# Designing a minibinder for a Variovorax metal uptake regulator

The starting design is a helical minibinder of 64 residues, set against an Fe2+ or Zn2+ uptake regulation protein from Variovorax. All structures and binding outcomes here come from computed models of the interface, not from measurement.

Target sequence: MPAEKHREATLDDAAIQRRLEDADIRVNPERLQILGRLMSNAGQACTAQELYPRGVEESNAAAVSRVYRTLHLLEKKRVIERRVRQVRGRPVFTYLYGEESASSRIRFQCRSCGASVVADDIQLREQVAKVGADQGLPVASKEDIVVWIACNRCSAGTRD

Starting binder sequence: SAPERLLKYLARLSPEALEEFFSKFGDEFDEFMESGDPEKKKELLATFSAFFRSKNPDFFALLA

Predicted structure:
């Protein structure tokens, strides 16, 4: 239900604004947008790339830096939690608002640009967790499961 | 301008390096973007430059 209305505050905007003010954070549009997306996904960890404005790529440094500045501020003020995990030798950073819920999520993440998509499939997740446990590597119910891929954009650049 | 140059440098970092940069220098970056003091900005740029070179020793040689 996220709606972009600059002149009218929605109920979501009022709640987001109050949360920022409760943390002594000055309200601005970028902070409302980023925290609003995190609050809309409360209990689910998000990557920074999932929080980029629509149509923004890593090469748009101004837009990307505003996302990271906001995440840094929110983490510093303890509004969100930042987590770092090593997946296939690369760090994966996620951000969480609220208490983490039990997960049925599997994240597909591009190795090249960091774009990611979350699939919500309890049966597949349970099968992955079973295989891990059989190999001596149990997967906790709240653990992130990440599948590294090349997205359509990055794979389209293979061999011209 | 100095802010535009810094943003160009950040655009050359991998996602992992961007995360690391803001984890280490988020407060310094905010000060750099908000300060009107040119000497403070120079000092902060020197700090950031060491980080950029740590990710790619030829970082500044690749600017065109």
């Amino acid at each position: 239900m996220p709606a972009e209305k600059h002149r009218e505050a929605t109920l979501d905007d009022a709640a987001i604004q109050r949360r920022l003010e409760d943390a002594d954070i000055r309200v601005n549009p970028e902070r409302l947008q980023i925290l609003g997306r995190l609050m809309s996904n409360a209990g689910q960890a998000c990557t920074a790339q999932e929080l980029y404005p629509r149509g923004v790529e890593e090469s748009n440094a101004a837009a990307v830096s505003r996302v990271y500045r906001t995440l840094h501020l929110l983490e510093k003020k303890r509004v969100i939690e930042r987590r770092v995990r090593q997946v296939r030798g690369r760090p994966v950073f996620t951000y969480l608002y609220g208490e983490e819920s039990a997960s049925s999520r599997i994240r597909f993440q591009c190795r090249s640009c960091g774009a990611s998509v979350v699939a919500d499939d309890i049966q597949l997740r349970e099968q992955v967790a079973k295989v891990g446990a059989d190999q001596g590597l149990p997967v906790a119910s709240k653990e992130d499961i990440v599948v590294w891929i090349a997205c359509n954009r990055c794979s389209a650049g293979t061999r011209d | 301008s100095a802010p535009e140059r810094l943003l160009k440098y950040l655009a050359r970092l991998s996602p992992e390096a961007l995360e690391e940069f803001f984890s280490k220098f988020g407060d310094e970056f905010d000060e750099f973007m908000e300060s009107g003091d040119p000497e403070k900005k120079k000092e902060l740029l020197a700090t950031f430059s060491a980080f950029f070179r740590s990710k790619n020793p030829d970082f500044f040689a690749l600017l065109a």

Three binder helices meet the target. On helix 1, L7 rests on the target's A61 and A62. On helix 2, L18, E19 and F22 gather around the target's Y68, while E16 and E19 form salt bridges with its R90 and R82. Helix 3 offers D27, D30 and E34 to the target's basic R69 and K76.

Each design is compared with the reference, the best design so far, and its mutations are kept only if it becomes the new reference. Mutations are always in the binder, and the residues they touch belong to the target.

## The acidic face of helix 3 and its neighbors

What happens with P15K, D27N and D30N together? P15, on helix 2, only grazes Q49, E58 and Y68. On helix 3, D27 bonds to H72 and K76, and D30 pairs with R69. The calculation disfavors this design and cannot place it reliably. Losing two negative charges beside a basic patch is a plausible cause, though the new lysine may also matter.

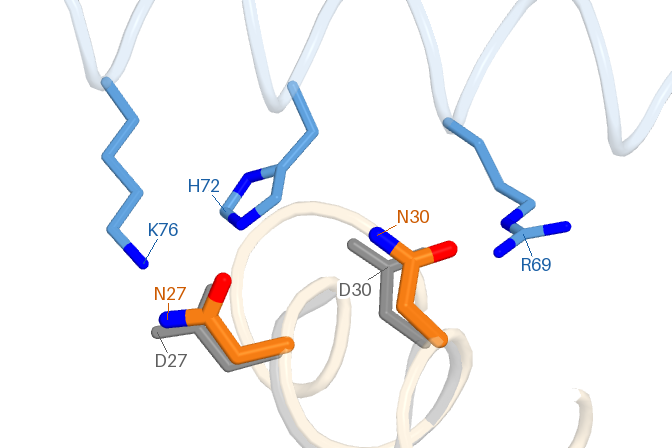
D27N and D30N, laid onto the earlier pose near target R69, H72 and K76, with old side chains gray, new ones orange and target residues blue. These views use one predicted model apiece and draw its polar contacts as dashes; some don't hold up in repeat predictions, and the text doesn't count them.

How does the combination L7Y, F29W and D30V fare? L7 on helix 1 touches A61 and A62, while F29 and D30 on helix 3 both engage R69. Computed binding goes down, and no dependable pose emerges. Added bulk or the missing salt bridge could be responsible, but the three mutations cannot be separated here.

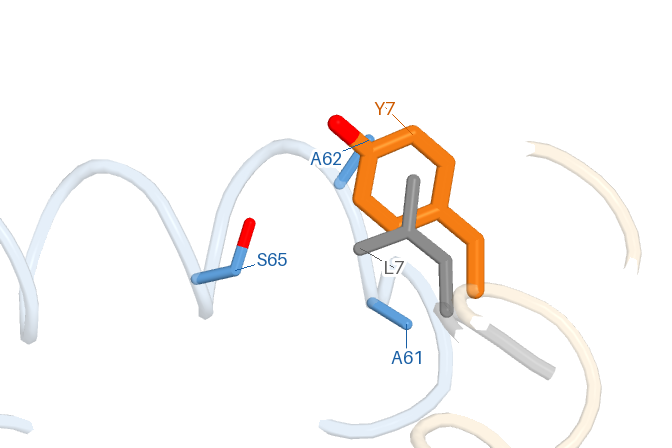
L7Y beside target A61, A62 and S65.

## Helices 1 and 2 along the target helix

Does A2L matter? A2, at the start of helix 1, has no lasting contact with the target. The mutation is predicted to boost binding, and this design becomes the reference. The leucine makes no steady contact either, so the contacts leave the gain unexplained.

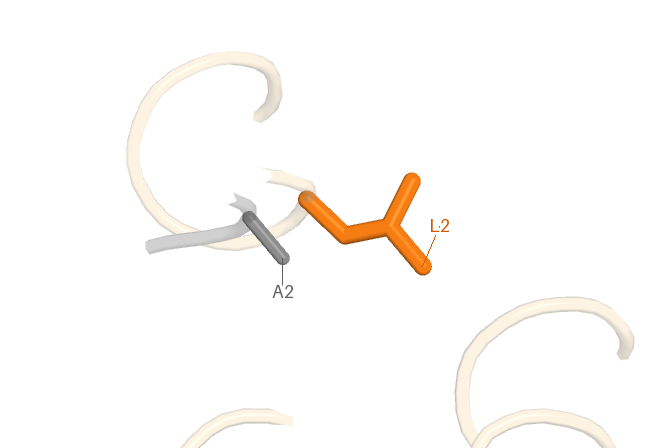
A2L, with no target residue close enough to draw.

What does L18F do? L18, on helix 2, leans against Y68. Computed binding goes down, and the model no longer settles on a pose. A rigid phenyl ring may fit this spot less readily than a more flexible side chain.

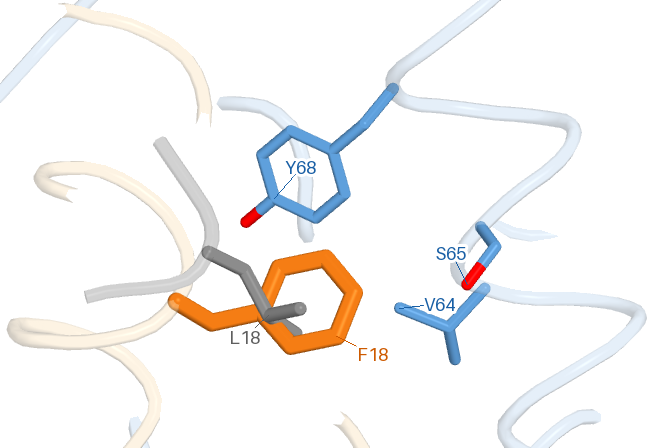
L18F near target V64, S65 and Y68.

What about L7Y alone? In the current reference, L7 on helix 1 touches just A62. The calculation strongly favors this design, making it the new reference. Y7 spreads across A61, A62 and S65, whose small side chains probably leave room for a broad ring. Elsewhere, the binder's D27 and G26 backbone gain bonds to R69. This suggests that the earlier triple mutant suffered from its other changes, although it also lacked A2L.

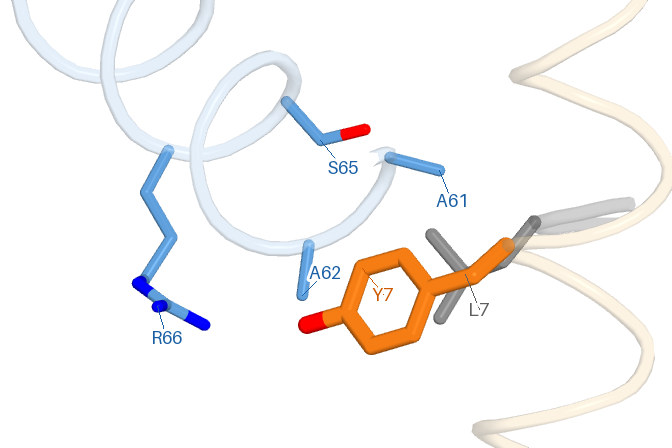
L7Y with target A61, A62, S65 and R66.

## Around the target strands and the basic patch

How do E19N, S23G and G26P act together? On helix 2, E19 packs against Y68 and F93, hydrogen bonds to H72 and Y95, and pairs with R82, while S23 brushes H72. The backbone of G26, on helix 3, bonds to R69. Computed binding goes up, and all three mutations enter the reference.

The binder shifts its pose. N19 bonds to the backbone of F93 and, through its own backbone, to Y68. The G23 backbone bonds to R82, and P26 rests on H72. The binder's P15, E20 and K24 now reach E58, P91 and F93 respectively, while its Y7, E16 and L18 each give up a contact. Shorter side chains at 19 and 23 may let helix 2 nestle against the target's strands, but no single mutation can take the credit.

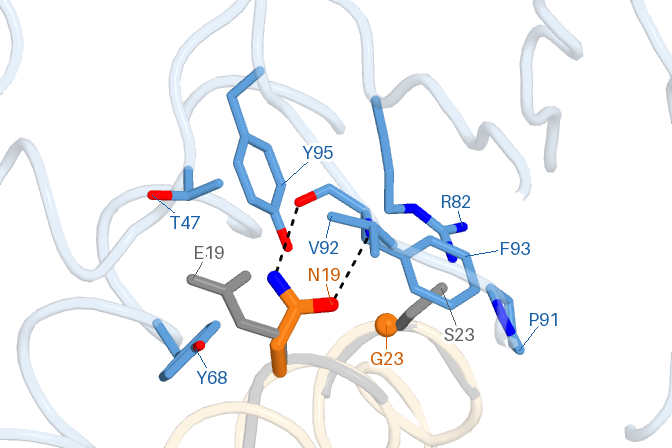
E19N and S23G, with the old binder laid onto the new pose, near target Y68, R82, P91, F93 and Y95.

Does E34D change anything? E34, on helix 3, forms a salt bridge with R69. Computed binding holds about level, so the reference stays. D34 keeps the bridge, suggesting that either acid can reach the flexible arginine.

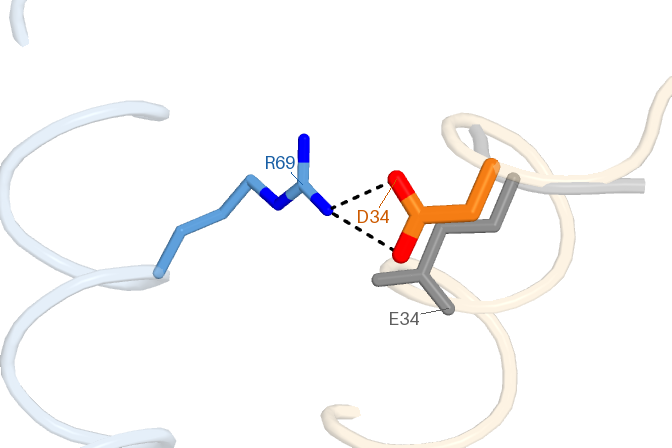
E34D beside target R69.

What follows from E20R? E20, on helix 2, lies against P91. The mutation is predicted to diminish binding sharply, and the binder's placement becomes uncertain. Removing the glutamate may itself be costly, and a positive charge could be unwelcome near the target's R90.

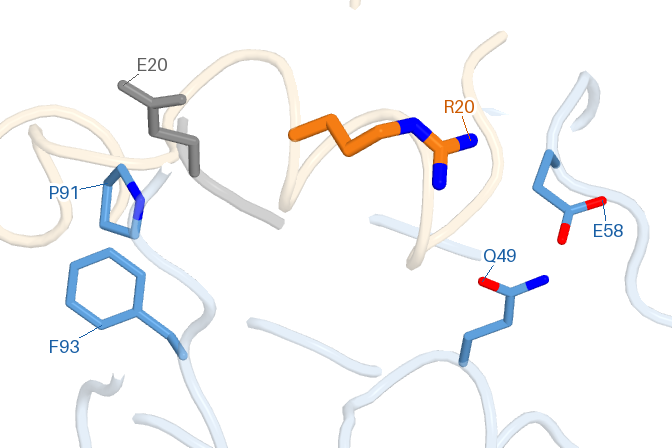
E20R, laid onto the earlier pose, with target Q49, E58, P91 and F93.

How is E31W received? E31, on helix 3, pairs with R153. The calculation shows no real preference, and the mutation is not kept. W31 packs against the same arginine, so either ring packing replaces the salt bridge or this contact contributes little.

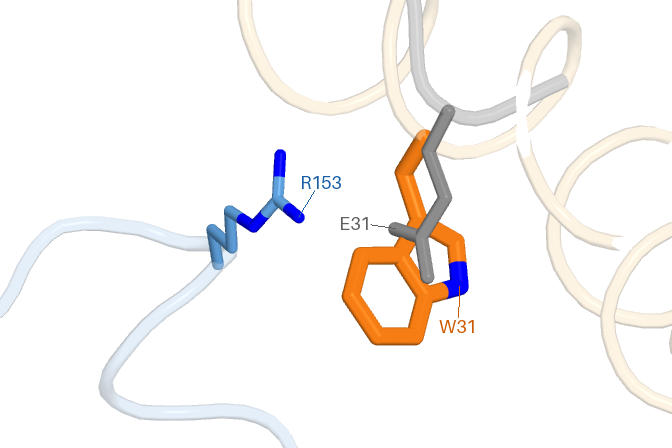
E31W beside target R153.

And E20G? This removes the helix 2 side chain that touches P91. Computed binding goes down steeply, with no trustworthy pose. Glycine adds neither bulk nor positive charge, so both results at position 20 point to the loss of glutamate itself. Glycine may also loosen the helix.

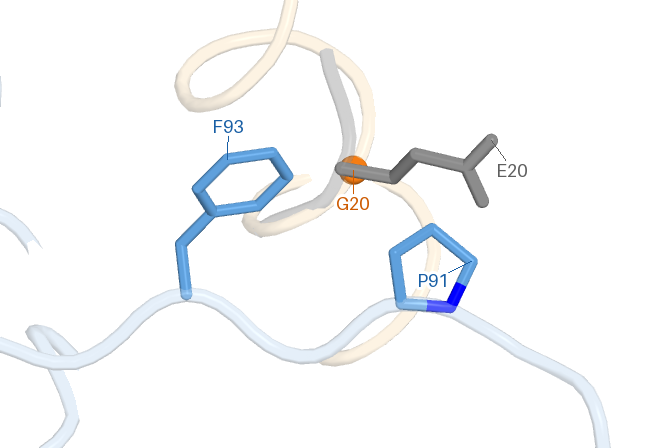
E20G, laid onto the earlier pose, near target P91 and F93.

What is the effect of D27E? D27, on helix 3, hydrogen bonds to H72 and pairs with R153. Predicted binding is essentially unchanged, and the reference stands. E27 only skims H72, and the binder's N19 loses its backbone bond to Y68. These particular bonds appear dispensable.

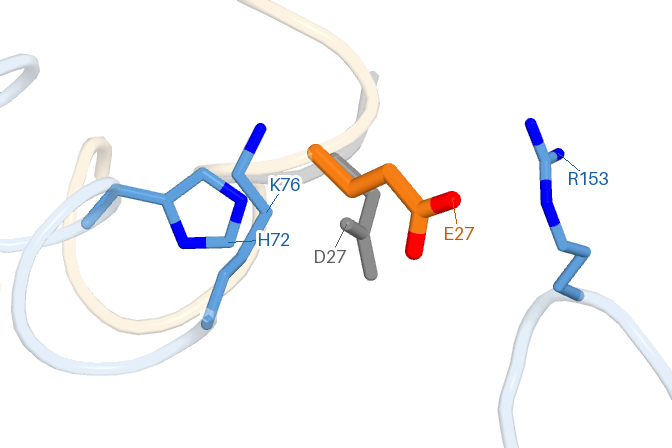
D27E with target H72, K76 and R153.

What do N19D, G23S and P26G do as a set? On helix 2, N19 engages Y68 and F93 and the G23 backbone bonds to R82, while P26 on helix 3 touches H72. The design is strongly disfavored by the calculation.

The pose moves again. D19 takes up much the same contacts as the earlier glutamate, including the R82 salt bridge, but S23 hardly reaches the target and G26 has no steady partner. The binder regains packing along the target helix and loses the contacts of its P15, E20 and K24. The arrangement with N19, G23 and P26 seems to be worth more than that salt bridge.

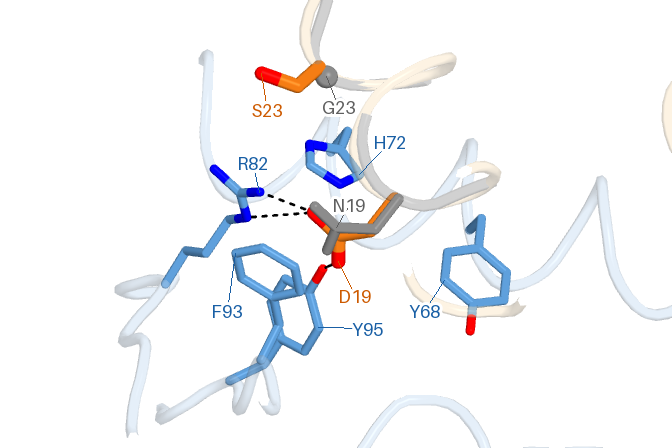
N19D and G23S, with the old binder laid onto the new pose, near target Y68, H72, R82, F93 and Y95.

## The target loops and the central helix

What comes of A17D, L18Q and E34D? On helix 2, A17 has no regular partner and L18 now merely brushes E58, V64 and Y68. E34 on helix 3 pairs with R69. This combination is predicted to boost binding and becomes the reference.

D17 forms a salt bridge with R90, Q18 packs against E58 and bonds to its backbone, and D34 still holds R69. The binder's E16 and E20 also engage R90, and its A11 meets S59. Since E34D alone made little difference, the gain probably comes from position 17, 18 or both, where polar side chains suit the target's polar surface.

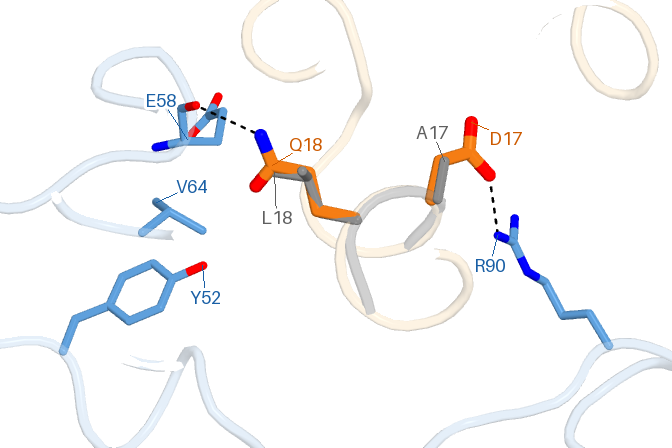
A17D and L18Q with target Y52, E58, V64 and R90.

Does F22Y make a difference? F22, on helix 2, sits against S65 and Y68. Computed binding stays about the same, and phenylalanine is retained. Y22 keeps both contacts, and the binder's Y7 gains a hydrogen bond to S65. The ring seems to do the work, with or without a hydroxyl.

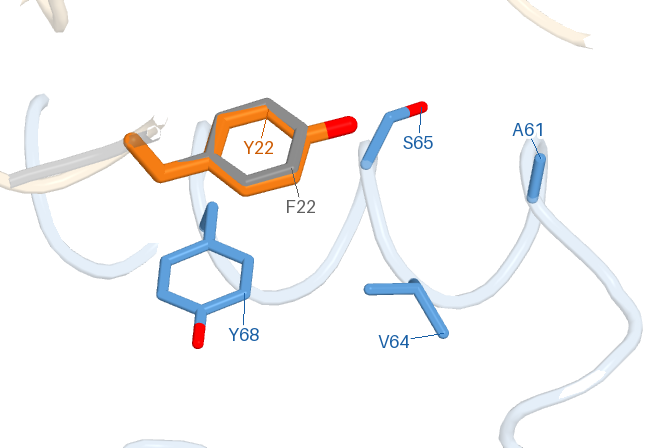
F22Y, with the old binder laid onto the new pose, near target A61, V64, S65 and Y68.

How do Q18M, D30Y and D34K fare? Q18 on helix 2 holds the E58 backbone. On helix 3, D30 pairs with R69 and K76, and D34 with R69. The calculation disfavors the design. M18 moves to V64, Y30 just grazes H72, and K34 finds no stable partner. The binder's D27 picks up K76, but this probably cannot offset the lost salt bridges and hydrogen bond.

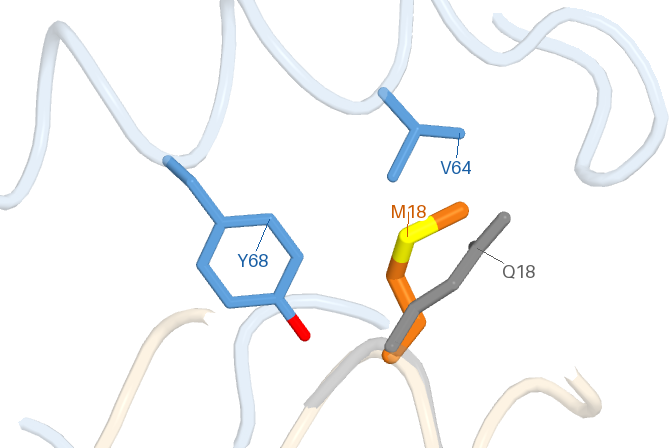
Q18M, with the old binder laid onto the new pose, near target V64 and Y68.

What happens with M33Y? M33, on helix 3, lies along R69. Computed binding goes down. Y33 still touches R69, so the contacts offer no clear explanation, though flexible methionine may follow the arginine's shape better.

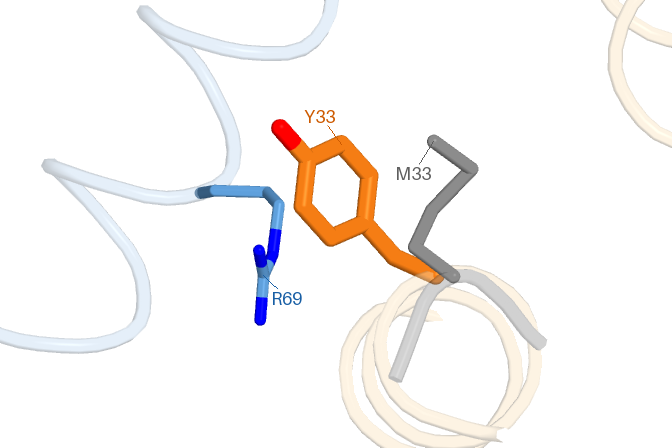
M33Y, with the old binder laid onto the new pose, beside target R69.

What does L10R bring? L10, on helix 1, lightly touches A61 and S65. The mutation is predicted to diminish binding. R10 hydrogen bonds to S65 and the A61 backbone, but the binder's A11 loses S59 and its F22 loses S65. The long, charged side chain apparently disturbs packing worth more than its new bonds.

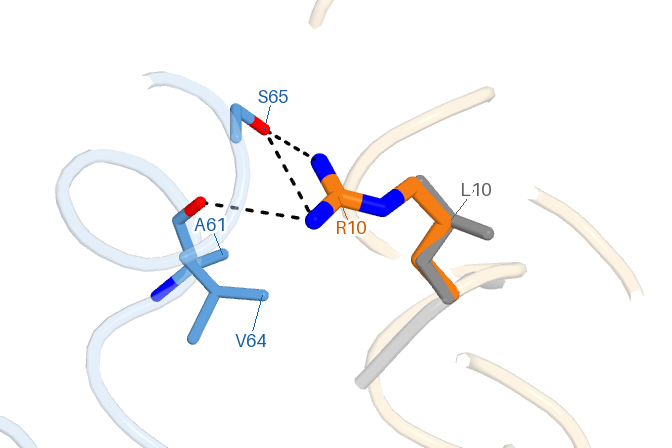
L10R, with the old binder laid onto the new pose, near target A61, V64 and S65.

How does helix 3 respond to P26N, F29W and D30L? P26 rests on H72, F29 on S65 and R69, and D30 pairs with R69 and K76. Computed binding goes down by a large margin. N26 turns to Y68, W29 hydrogen bonds to S65, and L30 packs against R69 and H72, while the binder's M33 loses R69. Leucine cannot balance the basic patch, a likely cost, though the other two mutations may contribute.

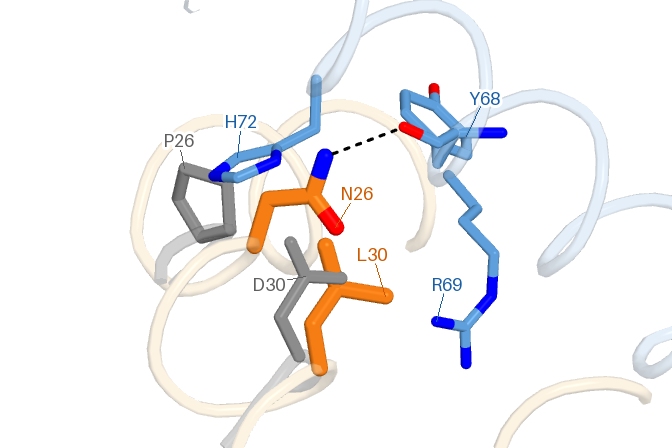
P26N and D30L, with the old binder laid onto the new pose, near target Y68, R69 and H72.

## The whole interface

The best design carries A2L, L7Y, A17D, L18Q, E19N, S23G, G26P and E34D. The calculation strongly favors it over the start and models its interface with confidence.

Final binder sequence: SLPERLYKYLARLSPEDQNEFFGKFPDEFDEFMDSGDPEKKKELLATFSAFFRSKNPDFFALLA

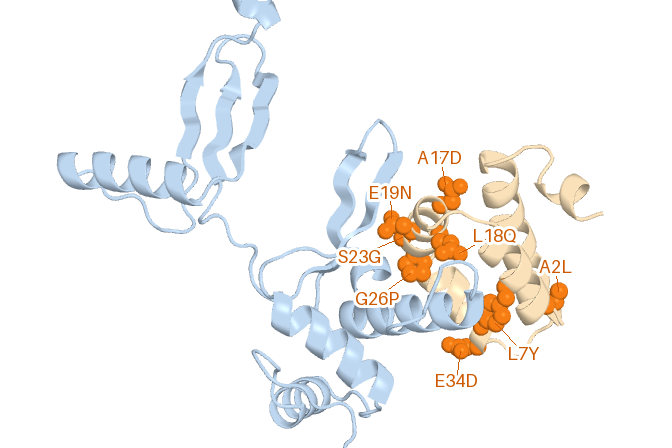
The final complex, with the target pale blue, the binder pale orange and side chains that differ from the start as orange spheres.

Along the target helix, the predictions favor aromatic rings: tyrosine at binder position 7 over A61 and A62, and phenylalanine or tyrosine at 22 against S65 and Y68. Toward the target's strands, they favor the binder's N19, G23 and P26 as a group, with glutamate at 20 beside P91 and R90. The binder's D17 and Q18, introduced together, supply polar partners for R90 and the E58 backbone.

At the target's R69 and K76, the predictions favor acids at binder positions 30 and 34, flanked by the packing of F29 and M33. Every design that replaces D30 is disfavored, although each also carries other mutations. Positions 27 and 31 tolerate the substitutions tested alone.

The calculations argue against arginine or glycine at binder position 20, arginine at 10, phenylalanine at 18 and tyrosine at 33. Overall, they favor a binder that meets this target's arginines with negative charge and does not trade snug packing for extra hydrogen bonds.